# Side-chain swaps in a nanobody against an ArnR1-like winged helix protein

A tyrosine on a helix, flanked by glutamates and small hydrophobic residues, marks the site examined here. It belongs to an ArnR1-like winged helix-turn-helix domain-containing protein from the TACK group of archaea. All structures and binding changes described were predicted by computation, and none was observed experimentally.

Target sequence, possibly one domain of the protein: MNEESKIRRLLIALAGASGPVTVDYILLHSKLDNPQEFLEILEKRGLVKKIICSEWSPCMNPRYQLTSVEKVYEILAGNLSIKDLEKQSQV

Starting nanobody: QVQLVESGGGLVRTGGSLRLSCAASGSNLLVLGMKWYRQAPGLQREWIATIYNGGSTKYASSVEGRFTGSRENEETVYLYLNNLEPEDTAVYYCEVFDVNANRFYWGQGTQVTVSS

Backbone model:
């Protein structure tokens, strides 16, 4: 499975969630072996945010959530490329 | 087997208002937003609005400021049509992209007629 297909599976797993989720949730729903490296890529591109556990609920692991349903929808629908986001976000 | 049902169309006078609704249903349906299009006789379908599950909306310039989209839940949206003009006469369609099926679906449309 290529990198783009793995990132797509990760985005679908997050899109199906009702709120912030742990890495274990992502493993289960994306079937990826190591989602952490893709989560870092998506965070740097502004598609995912990492939520530190401390204020709302006790947790042992950070949670992750999509930052832009709009961009993810257009990516999954084939109207926007992740590569275009990388070009647009570079300064 | 996704079903889309548009409703709320009708006949109104210039300057009138309508509320359109679109409901999507189906097993294992995952949508992130819904789009509104319209088609006047003899013309191609025109995109007019997108309502995303995150709450943001986008509009075509031809309707911005007059039409307002809102979301009831992930599978149901409304389109409020205000200050209608005869040029707004069209069949209004909604479109969903089902993320799980990787497929687009369209409804049968609802007719809006604006009289002088």
């Amino acid at each position: 499975m290529n990198e783009e297909s793995k990132i797509r599976r990760l985005l679908i797993a997050l899109a199906g969630a009702s709120g912030p989720v742990t890495v274990d949730y992502i493993l289960l729903h994306s079937k990826l072996d190591n989602p952490q490296e893709f989560l870092e890529i998506l965070e740097k591109r502004g598609l995912v945010k990492k939520i530190i556990c401390s204020e709302w609920s006790p947790c042992m692991n950070p949670r992750y959530q999509l930052t832009s349903v709009e961009k993810v929808y257009e990516i999954l629908a084939g109207n926007l490329s992740i590569k275009d986001l990388e070009k647009q976000s570079q300064v | 087997q996704v079903q889309l049902v548009e409703s709320g169309g009708g006949l109104v006078r210039t300057g009138g208002s309508l509320r359109l609704s679109c409901a999507a249903s189906g097993s294992n349906l995952l949508v992130l937003g819904m789009k509104w299009y319209r088609q006047a006789p003899g013309l191609q379908r025109e995109w007019i609005a997108t309502i995303y599950n995150g709450g943001s909306t986008k509009y075509a310039s031809s309707v911005e400021g007059r039409f307002t989209g809102s979301r009831e839940n992930e599978e149901t949206v409304y389109l409020y049509l205000n200050n209608l003009e005869p040029e707004d006469t069209a069949v209004y369609y909604c479109e969903v992209f089902d993320v799980n099926a990787n497929r687009f679906y369209w409804g049968q449309g609802t007719q809006v007629t604006v009289s002088s």

Numbering runs sequentially along each chain, without an antibody scheme. In the starting model, the nanobody's Leu30, Leu32 and Lys35 (CDR1), Tyr52 (CDR2), and Phe97, Val99, Asn102 and Phe104 (CDR3) met a largely helical target surface around Tyr73. Every swap was made in the nanobody, and each round was compared with the best design so far, initially the starting sequence.

## p.Leu32Val + p.Lys35Arg

With p.Leu32Val + p.Lys35Arg, predicted affinity fell. Leu32 had nestled among the target's Ala15, Val69, Val72 and Tyr73, while Lys35 lay against Tyr73 and formed a salt bridge with Glu74. The variant could not be placed reliably, so either valine's shorter reach or arginine's bulkier tip might have been responsible.

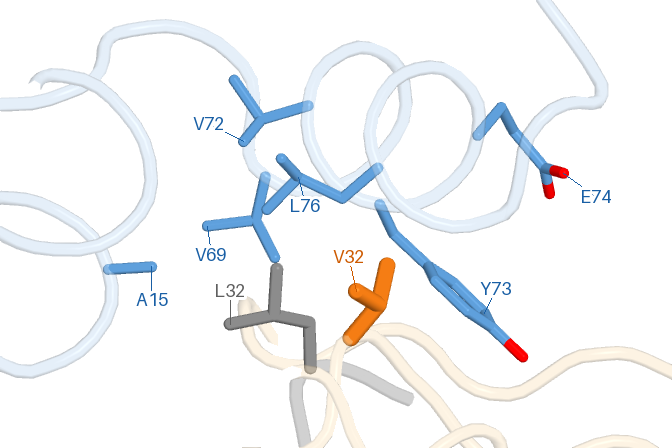
p.Leu32Val overlaid on the earlier pose near target Ala15, Val69, Val72 and Tyr73, with the old side chain gray, the new one orange and target residues blue. These views use one predicted model apiece and draw its polar contacts as dashes; some don't hold up in repeat predictions, and the text doesn't count them.

## p.Ser56Gln

The CDR2 swap p.Ser56Gln ranked lower. Serine had only grazed the target's Glu70, and the longer glutamine left the binding mode uncertain. So faint a contact did not explain the loss.

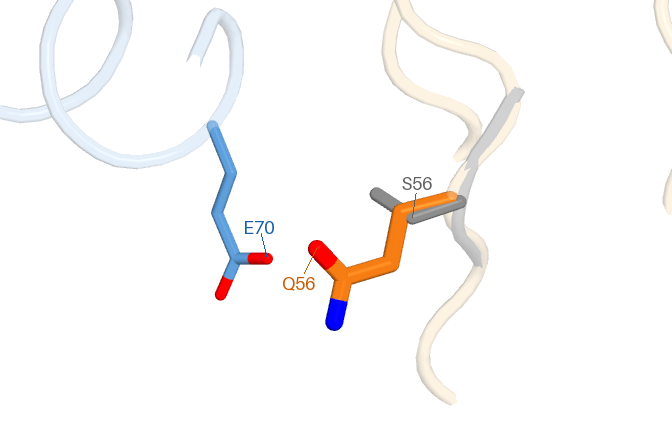
p.Ser56Gln overlaid on the earlier pose beside target Glu70.

## p.Leu32Phe

The p.Leu32Phe variant was a poorer predicted binder, and no dependable complex emerged. Phenylalanine is also hydrophobic, but its rigid ring may have fitted badly where leucine met the target's Ala15, Val69, Val72 and Tyr73.

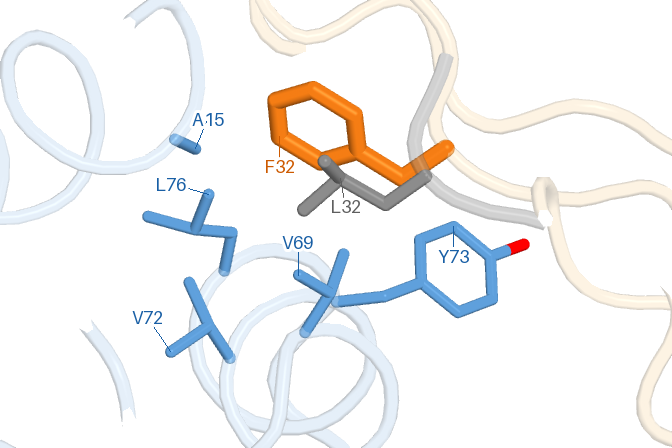
p.Leu32Phe among target Ala15, Val69, Val72, Tyr73 and Leu76.

## p.Tyr52Lys + p.Val99Trp

Predicted binding was reduced by p.Tyr52Lys + p.Val99Trp. Tyr52 had rested on the target's Glu70 and Tyr73 and hydrogen-bonded to Glu74, while Val99 touched Ile12 and Leu76. Lysine complements glutamates but lacks a ring, and tryptophan needs far more room than valine. Without a trustworthy pose, neither could be singled out.

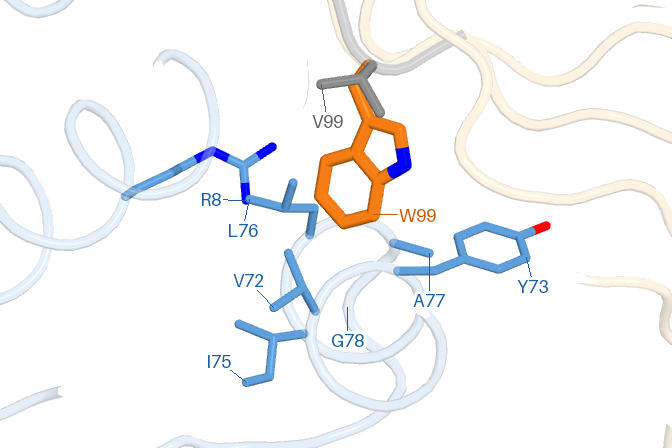
p.Val99Trp overlaid on the earlier pose near target Arg8, Tyr73, Leu76 and Ala77.

## p.Leu30Lys + p.Tyr52Phe

The pair p.Leu30Lys + p.Tyr52Phe was predicted to bind more weakly, with an unresolved orientation. It put a charge where leucine had covered the target's Ala15 and Gly16, and removed the hydroxyl available to Glu74. Either could have been costly.

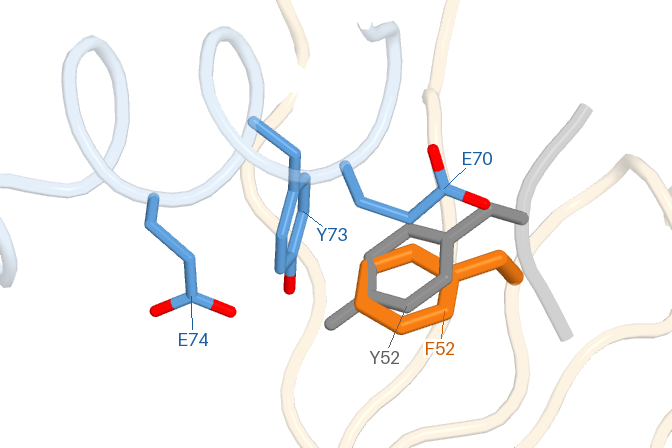
p.Tyr52Phe beside target Glu70, Tyr73 and Glu74.

## p.Thr50Val + p.Tyr52His

Combining p.Thr50Val + p.Tyr52His lowered predicted affinity. Thr50 had only brushed the target's Tyr73, and valine made that position nonpolar. The shorter histidine might not have reached Glu74 as tyrosine did, though the modelled complex was too uncertain to tell.

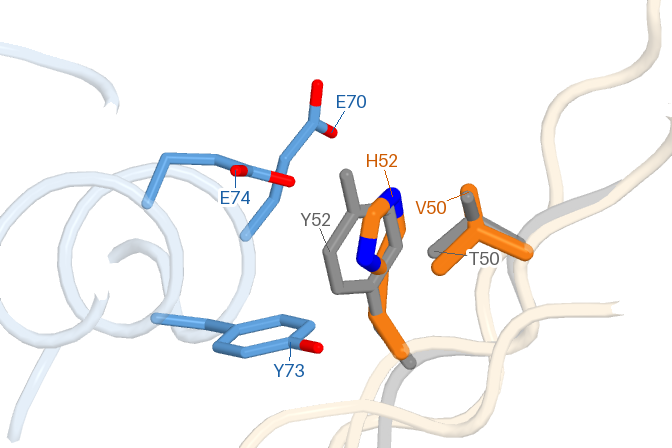
p.Thr50Val + p.Tyr52His overlaid on the earlier pose near target Glu70, Tyr73 and Glu74.

## p.Tyr52Phe + p.Lys58His

The design carrying p.Tyr52Phe + p.Lys58His ranked lower and lacked a convincing pose. The tyrosine hydroxyl was again missing, and a mostly neutral histidine replaced a lysine that had lightly touched the target's Glu70. Both swaps plausibly weakened the match to the glutamates.

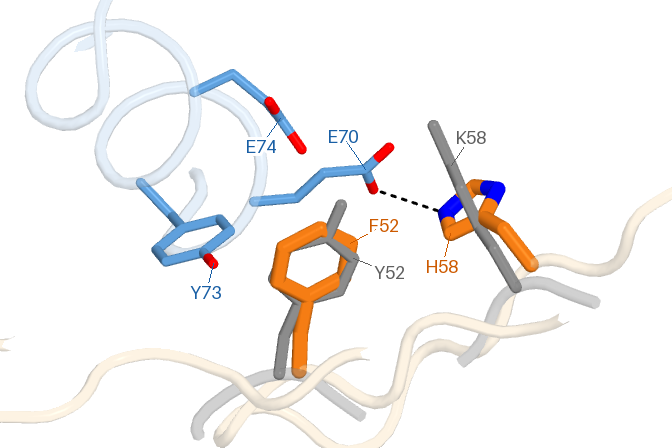
p.Tyr52Phe + p.Lys58His near target Glu70, Tyr73 and Glu74.

## p.Thr50His + p.Asn53Phe

A poorer predicted binder resulted from p.Thr50His + p.Asn53Phe. The original residues had skimmed the target's Tyr73 and Val69, respectively. Rings might have crowded this edge, but no reliable placement was available to check that.

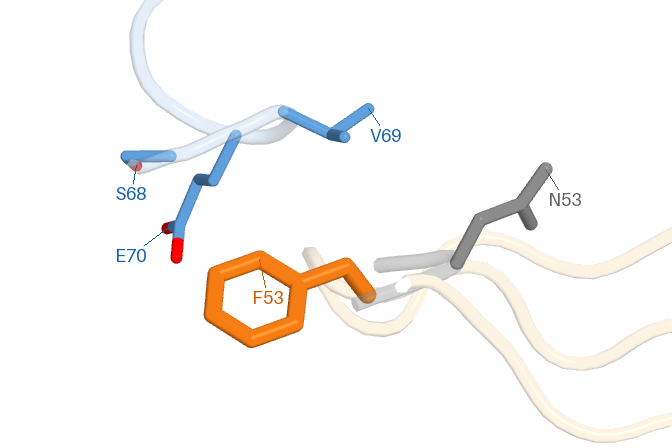
p.Asn53Phe near target Ser68, Val69 and Glu70.

## p.Leu32Ile + p.Ser56Phe

Predicted affinity fell with p.Leu32Ile + p.Ser56Phe, and the docking was ambiguous. Isoleucine branches closer to the backbone than leucine, which may have disturbed packing around the target's Val72, while phenylalanine offered Glu70 no hydrogen-bond donor. The starting sequence remained the best design so far.

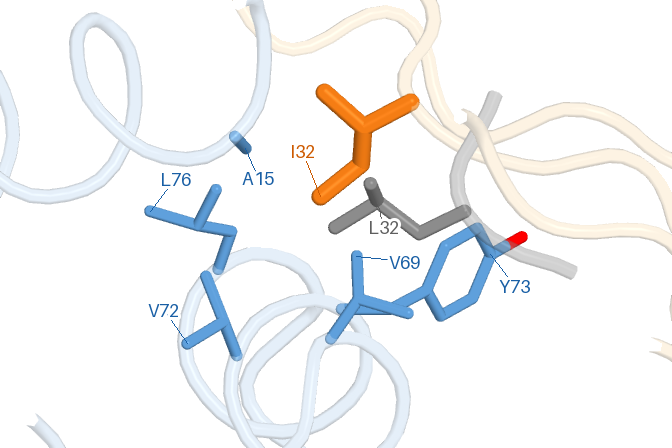
p.Leu32Ile among target Ala15, Val69, Val72, Tyr73 and Leu76.

## p.Phe104Lys

The CDR3 swap p.Phe104Lys improved predicted binding and was carried forward. Phenylalanine had leaned on the target's Ala77, whereas lysine only skirted Ala77 and Asn79. These contacts did not account for the gain, although a flexible, charged side chain may have suited the rim of the site.

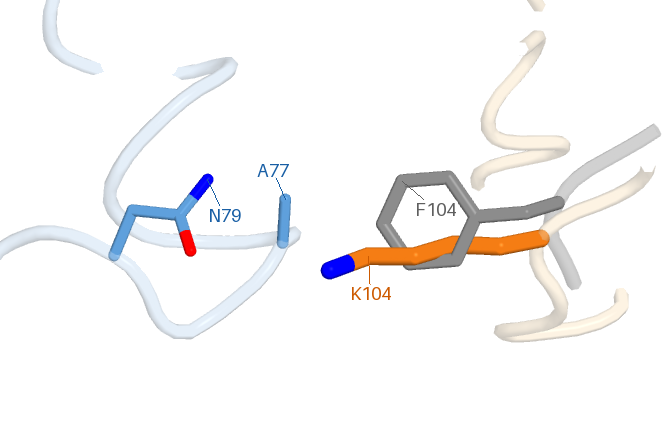
p.Phe104Lys beside target Ala77 and Asn79.

## p.Ser56Gln with Lys104 present

On the new background, p.Ser56Gln left predicted binding essentially unchanged and was not retained. Ser56 now hydrogen-bonded to the target's Glu70, which glutamine merely grazed. That bond apparently mattered little to the ranking.

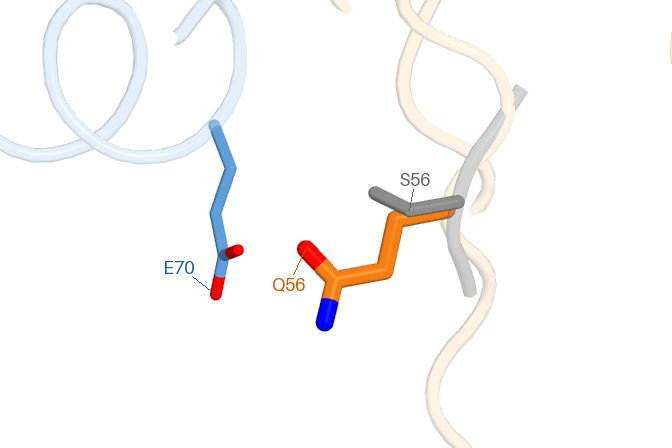
p.Ser56Gln beside target Glu70.

## p.Tyr52His + p.Val99Met

With p.Tyr52His + p.Val99Met, the nanobody was predicted to bind much more weakly and had no credible pose. The swaps replaced tyrosine's fit against the target's Glu70, Tyr73 and Glu74 and lengthened the side chain facing Ile12 and Leu76. Every variant lacking Tyr52 had ranked lower, but always with a second swap.

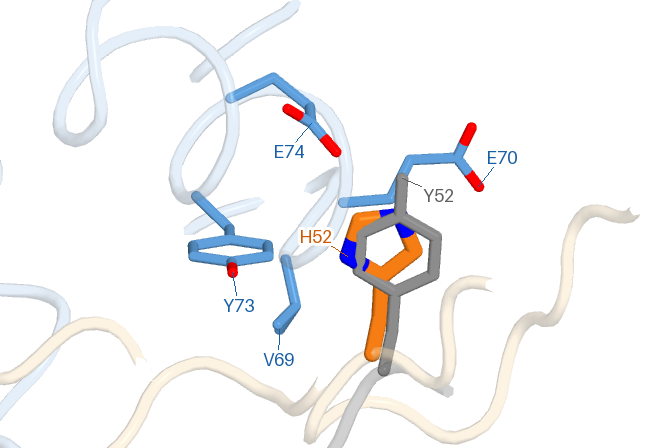
p.Tyr52His overlaid on the earlier pose near target Val69, Glu70, Tyr73 and Glu74.

## p.Thr50Arg

The single swap p.Thr50Arg ranked far lower. Threonine had sat just within reach of the target's Tyr73 and Glu74. Arginine could in principle pair with that glutamate, yet no well-defined complex formed in the model, suggesting too little room for it.

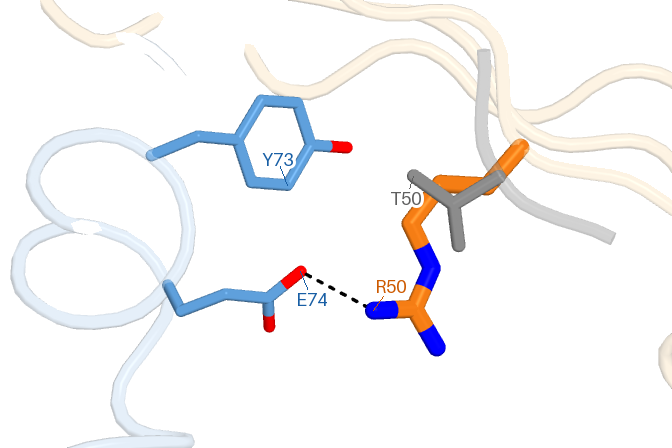
p.Thr50Arg near target Tyr73 and Glu74.

## p.Thr50Ser + p.Gly54Ser

Predicted affinity rose with p.Thr50Ser + p.Gly54Ser, and both swaps were kept. Ser50 made no persistent target contact, while Ser54 settled against the target's Val69, which glycine had scarcely reached. Extra room at one position or extra packing at the other could have helped.

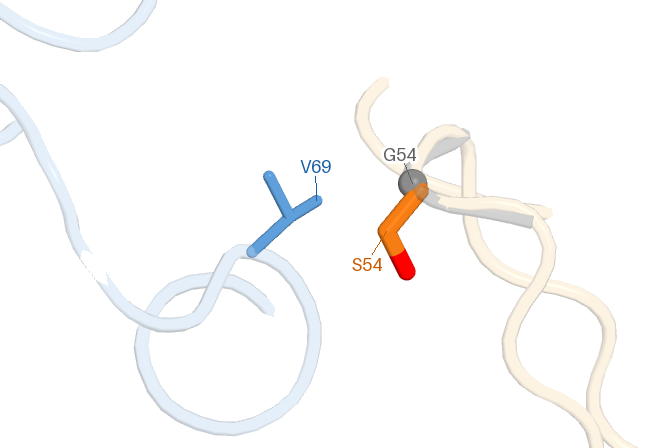
p.Gly54Ser beside target Val69.

## p.Ser56Gln + p.Asn100Arg

The pair p.Ser56Gln + p.Asn100Arg gave a better predicted binder, which became the best design so far. Gln56 preserved the hydrogen bond to the target's Glu70 and also lay against it. Arg100 had no lasting contact, whereas asparagine had brushed Ile12.

Elsewhere in CDR3, Val99 left Ile12 and gained a backbone hydrogen bond to the target's Arg8, against which Asn102 now packed. Glutamine alone had not helped on earlier backgrounds, so this rearrangement may have contributed, but neither swap was isolated here.

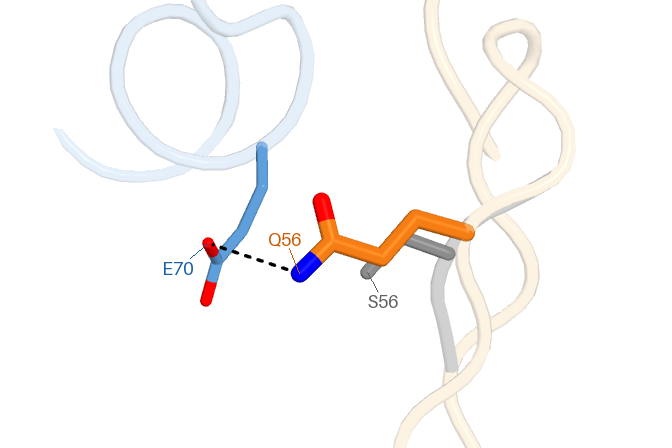
p.Ser56Gln next to target Glu70.

## p.Leu32Phe with Gln56 and Arg100 present

In this setting, p.Leu32Phe sharply reduced predicted binding. The ring still met the target's Ala15, Val69 and Tyr73 but missed Val72, and the nanobody's Asn102 stopped packing against Arg8. Together with the earlier swaps at position 32, this suggested that shape mattered beyond hydrophobicity.

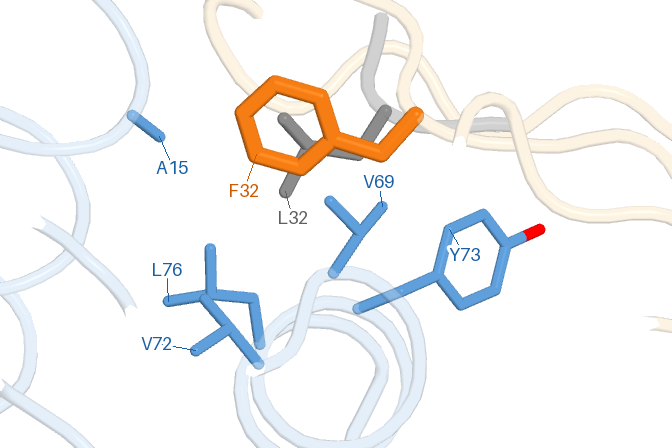
p.Leu32Phe among target Ala15, Val69, Val72, Tyr73 and Leu76.

## p.Val99Phe + p.Asn102Arg

The variant with p.Val99Phe + p.Asn102Arg ranked lower. Phe99 kept the backbone bond to the target's Arg8 and the contact with Leu76, adding Tyr73 and Ala77. Arg102, however, replaced a hydrogen bond to Arg8 with a nearby like charge.

The nanobody's Leu30 and Leu32 also shifted onto Ile12, the former leaving Ala15 and Gly16 and the latter Val69, which Tyr52 now touched. Repulsion or displacement may have outweighed the added packing.

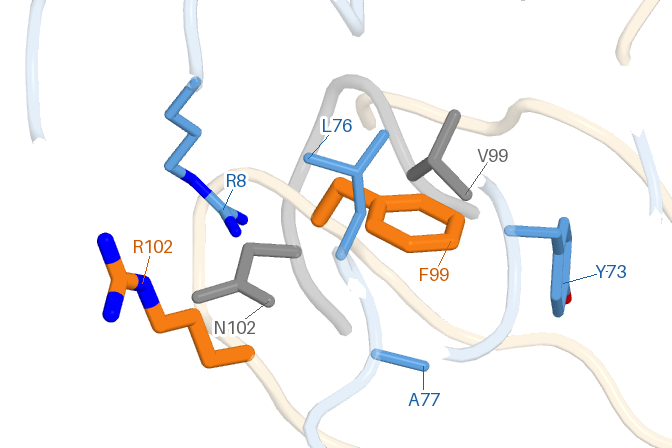
p.Val99Phe + p.Asn102Arg near target Arg8, Tyr73, Leu76 and Ala77.

## p.Phe97Asn

Predicted affinity fell steeply with p.Phe97Asn. Phenylalanine had spanned the target's Tyr73, Leu76 and Ala77, whereas asparagine reached only Tyr73. The small polar amide probably left this hydrophobic patch poorly covered.

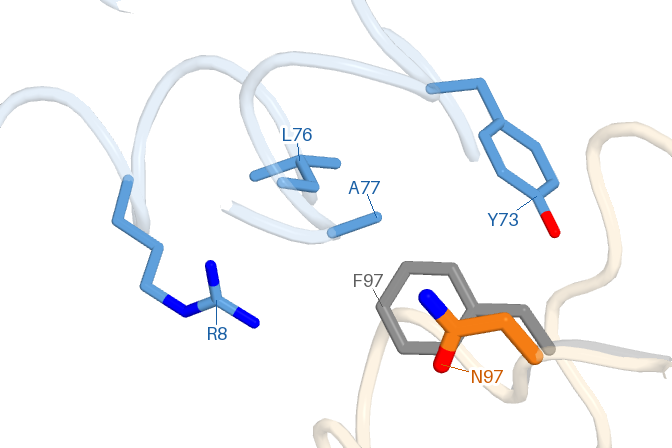
p.Phe97Asn near target Arg8, Tyr73, Leu76 and Ala77.

## p.Leu30Gly

The p.Leu30Gly nanobody was predicted to bind more weakly. Lacking a side chain, glycine gave up leucine's hold on the target's Ala15 and Gly16. New packing between the nanobody's Arg100 and the target's Ile12 apparently did not compensate.

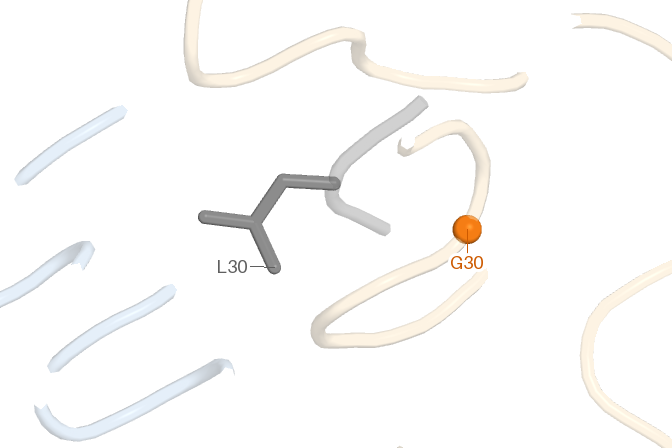
p.Leu30Gly with the earlier binder overlaid on the new pose, and no target residue close enough to be drawn.

## The resulting design

The best design overall carried p.Thr50Ser + p.Gly54Ser + p.Ser56Gln + p.Asn100Arg + p.Phe104Lys. It ranked far higher than the start, although its interface was predicted with only moderate confidence.

Final nanobody: QVQLVESGGGLVRTGGSLRLSCAASGSNLLVLGMKWYRQAPGLQREWIASIYNSGQTKYASSVEGRFTGSRENEETVYLYLNNLEPEDTAVYYCEVFDVRANRKYWGQGTQVTVSS

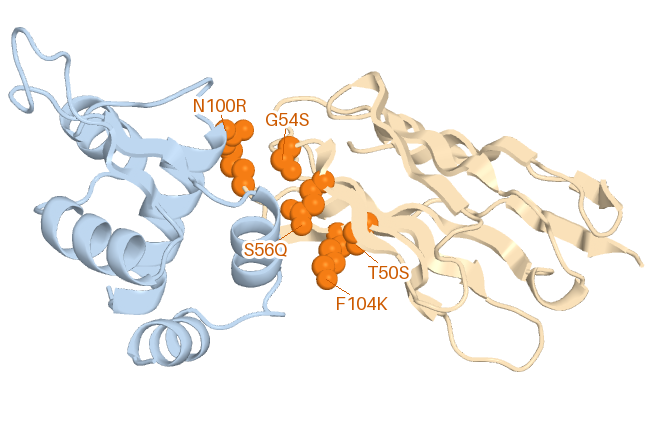
The final complex, with the target pale blue, the nanobody pale orange and the side chains that differ from the start as orange spheres.

## What the target wants from a binder

The predictions favored a closely fitted hydrophobic core around the target's Tyr73. Single swaps supported leucine at nanobody position 32 against Ala15, Val69, Val72 and Tyr73, phenylalanine at 97 across Tyr73, Leu76 and Ala77, and leucine at 30 over Ala15 and Gly16.

Around this core, the preferred model supplied polar partners for the target's charges. The nanobody's Lys35 and Tyr52 engaged Glu74, Gln56 hydrogen-bonded to Glu70, and Lys58 formed a salt bridge with it. The target's Arg8 was met by Asn102 and the backbone of Val99, whose compact side chain lay on Leu76. Evidence for these choices was less direct, coming largely from paired swaps.

At the margins, the predictions favored lysine at 104 and, jointly, serines at 50 and 54. They argued against bulk at 50, a ring at 32, and shrinking 30 or 97, and more tentatively against replacing Tyr52, enlarging Val99 or bringing positive charge close to the target's Arg8.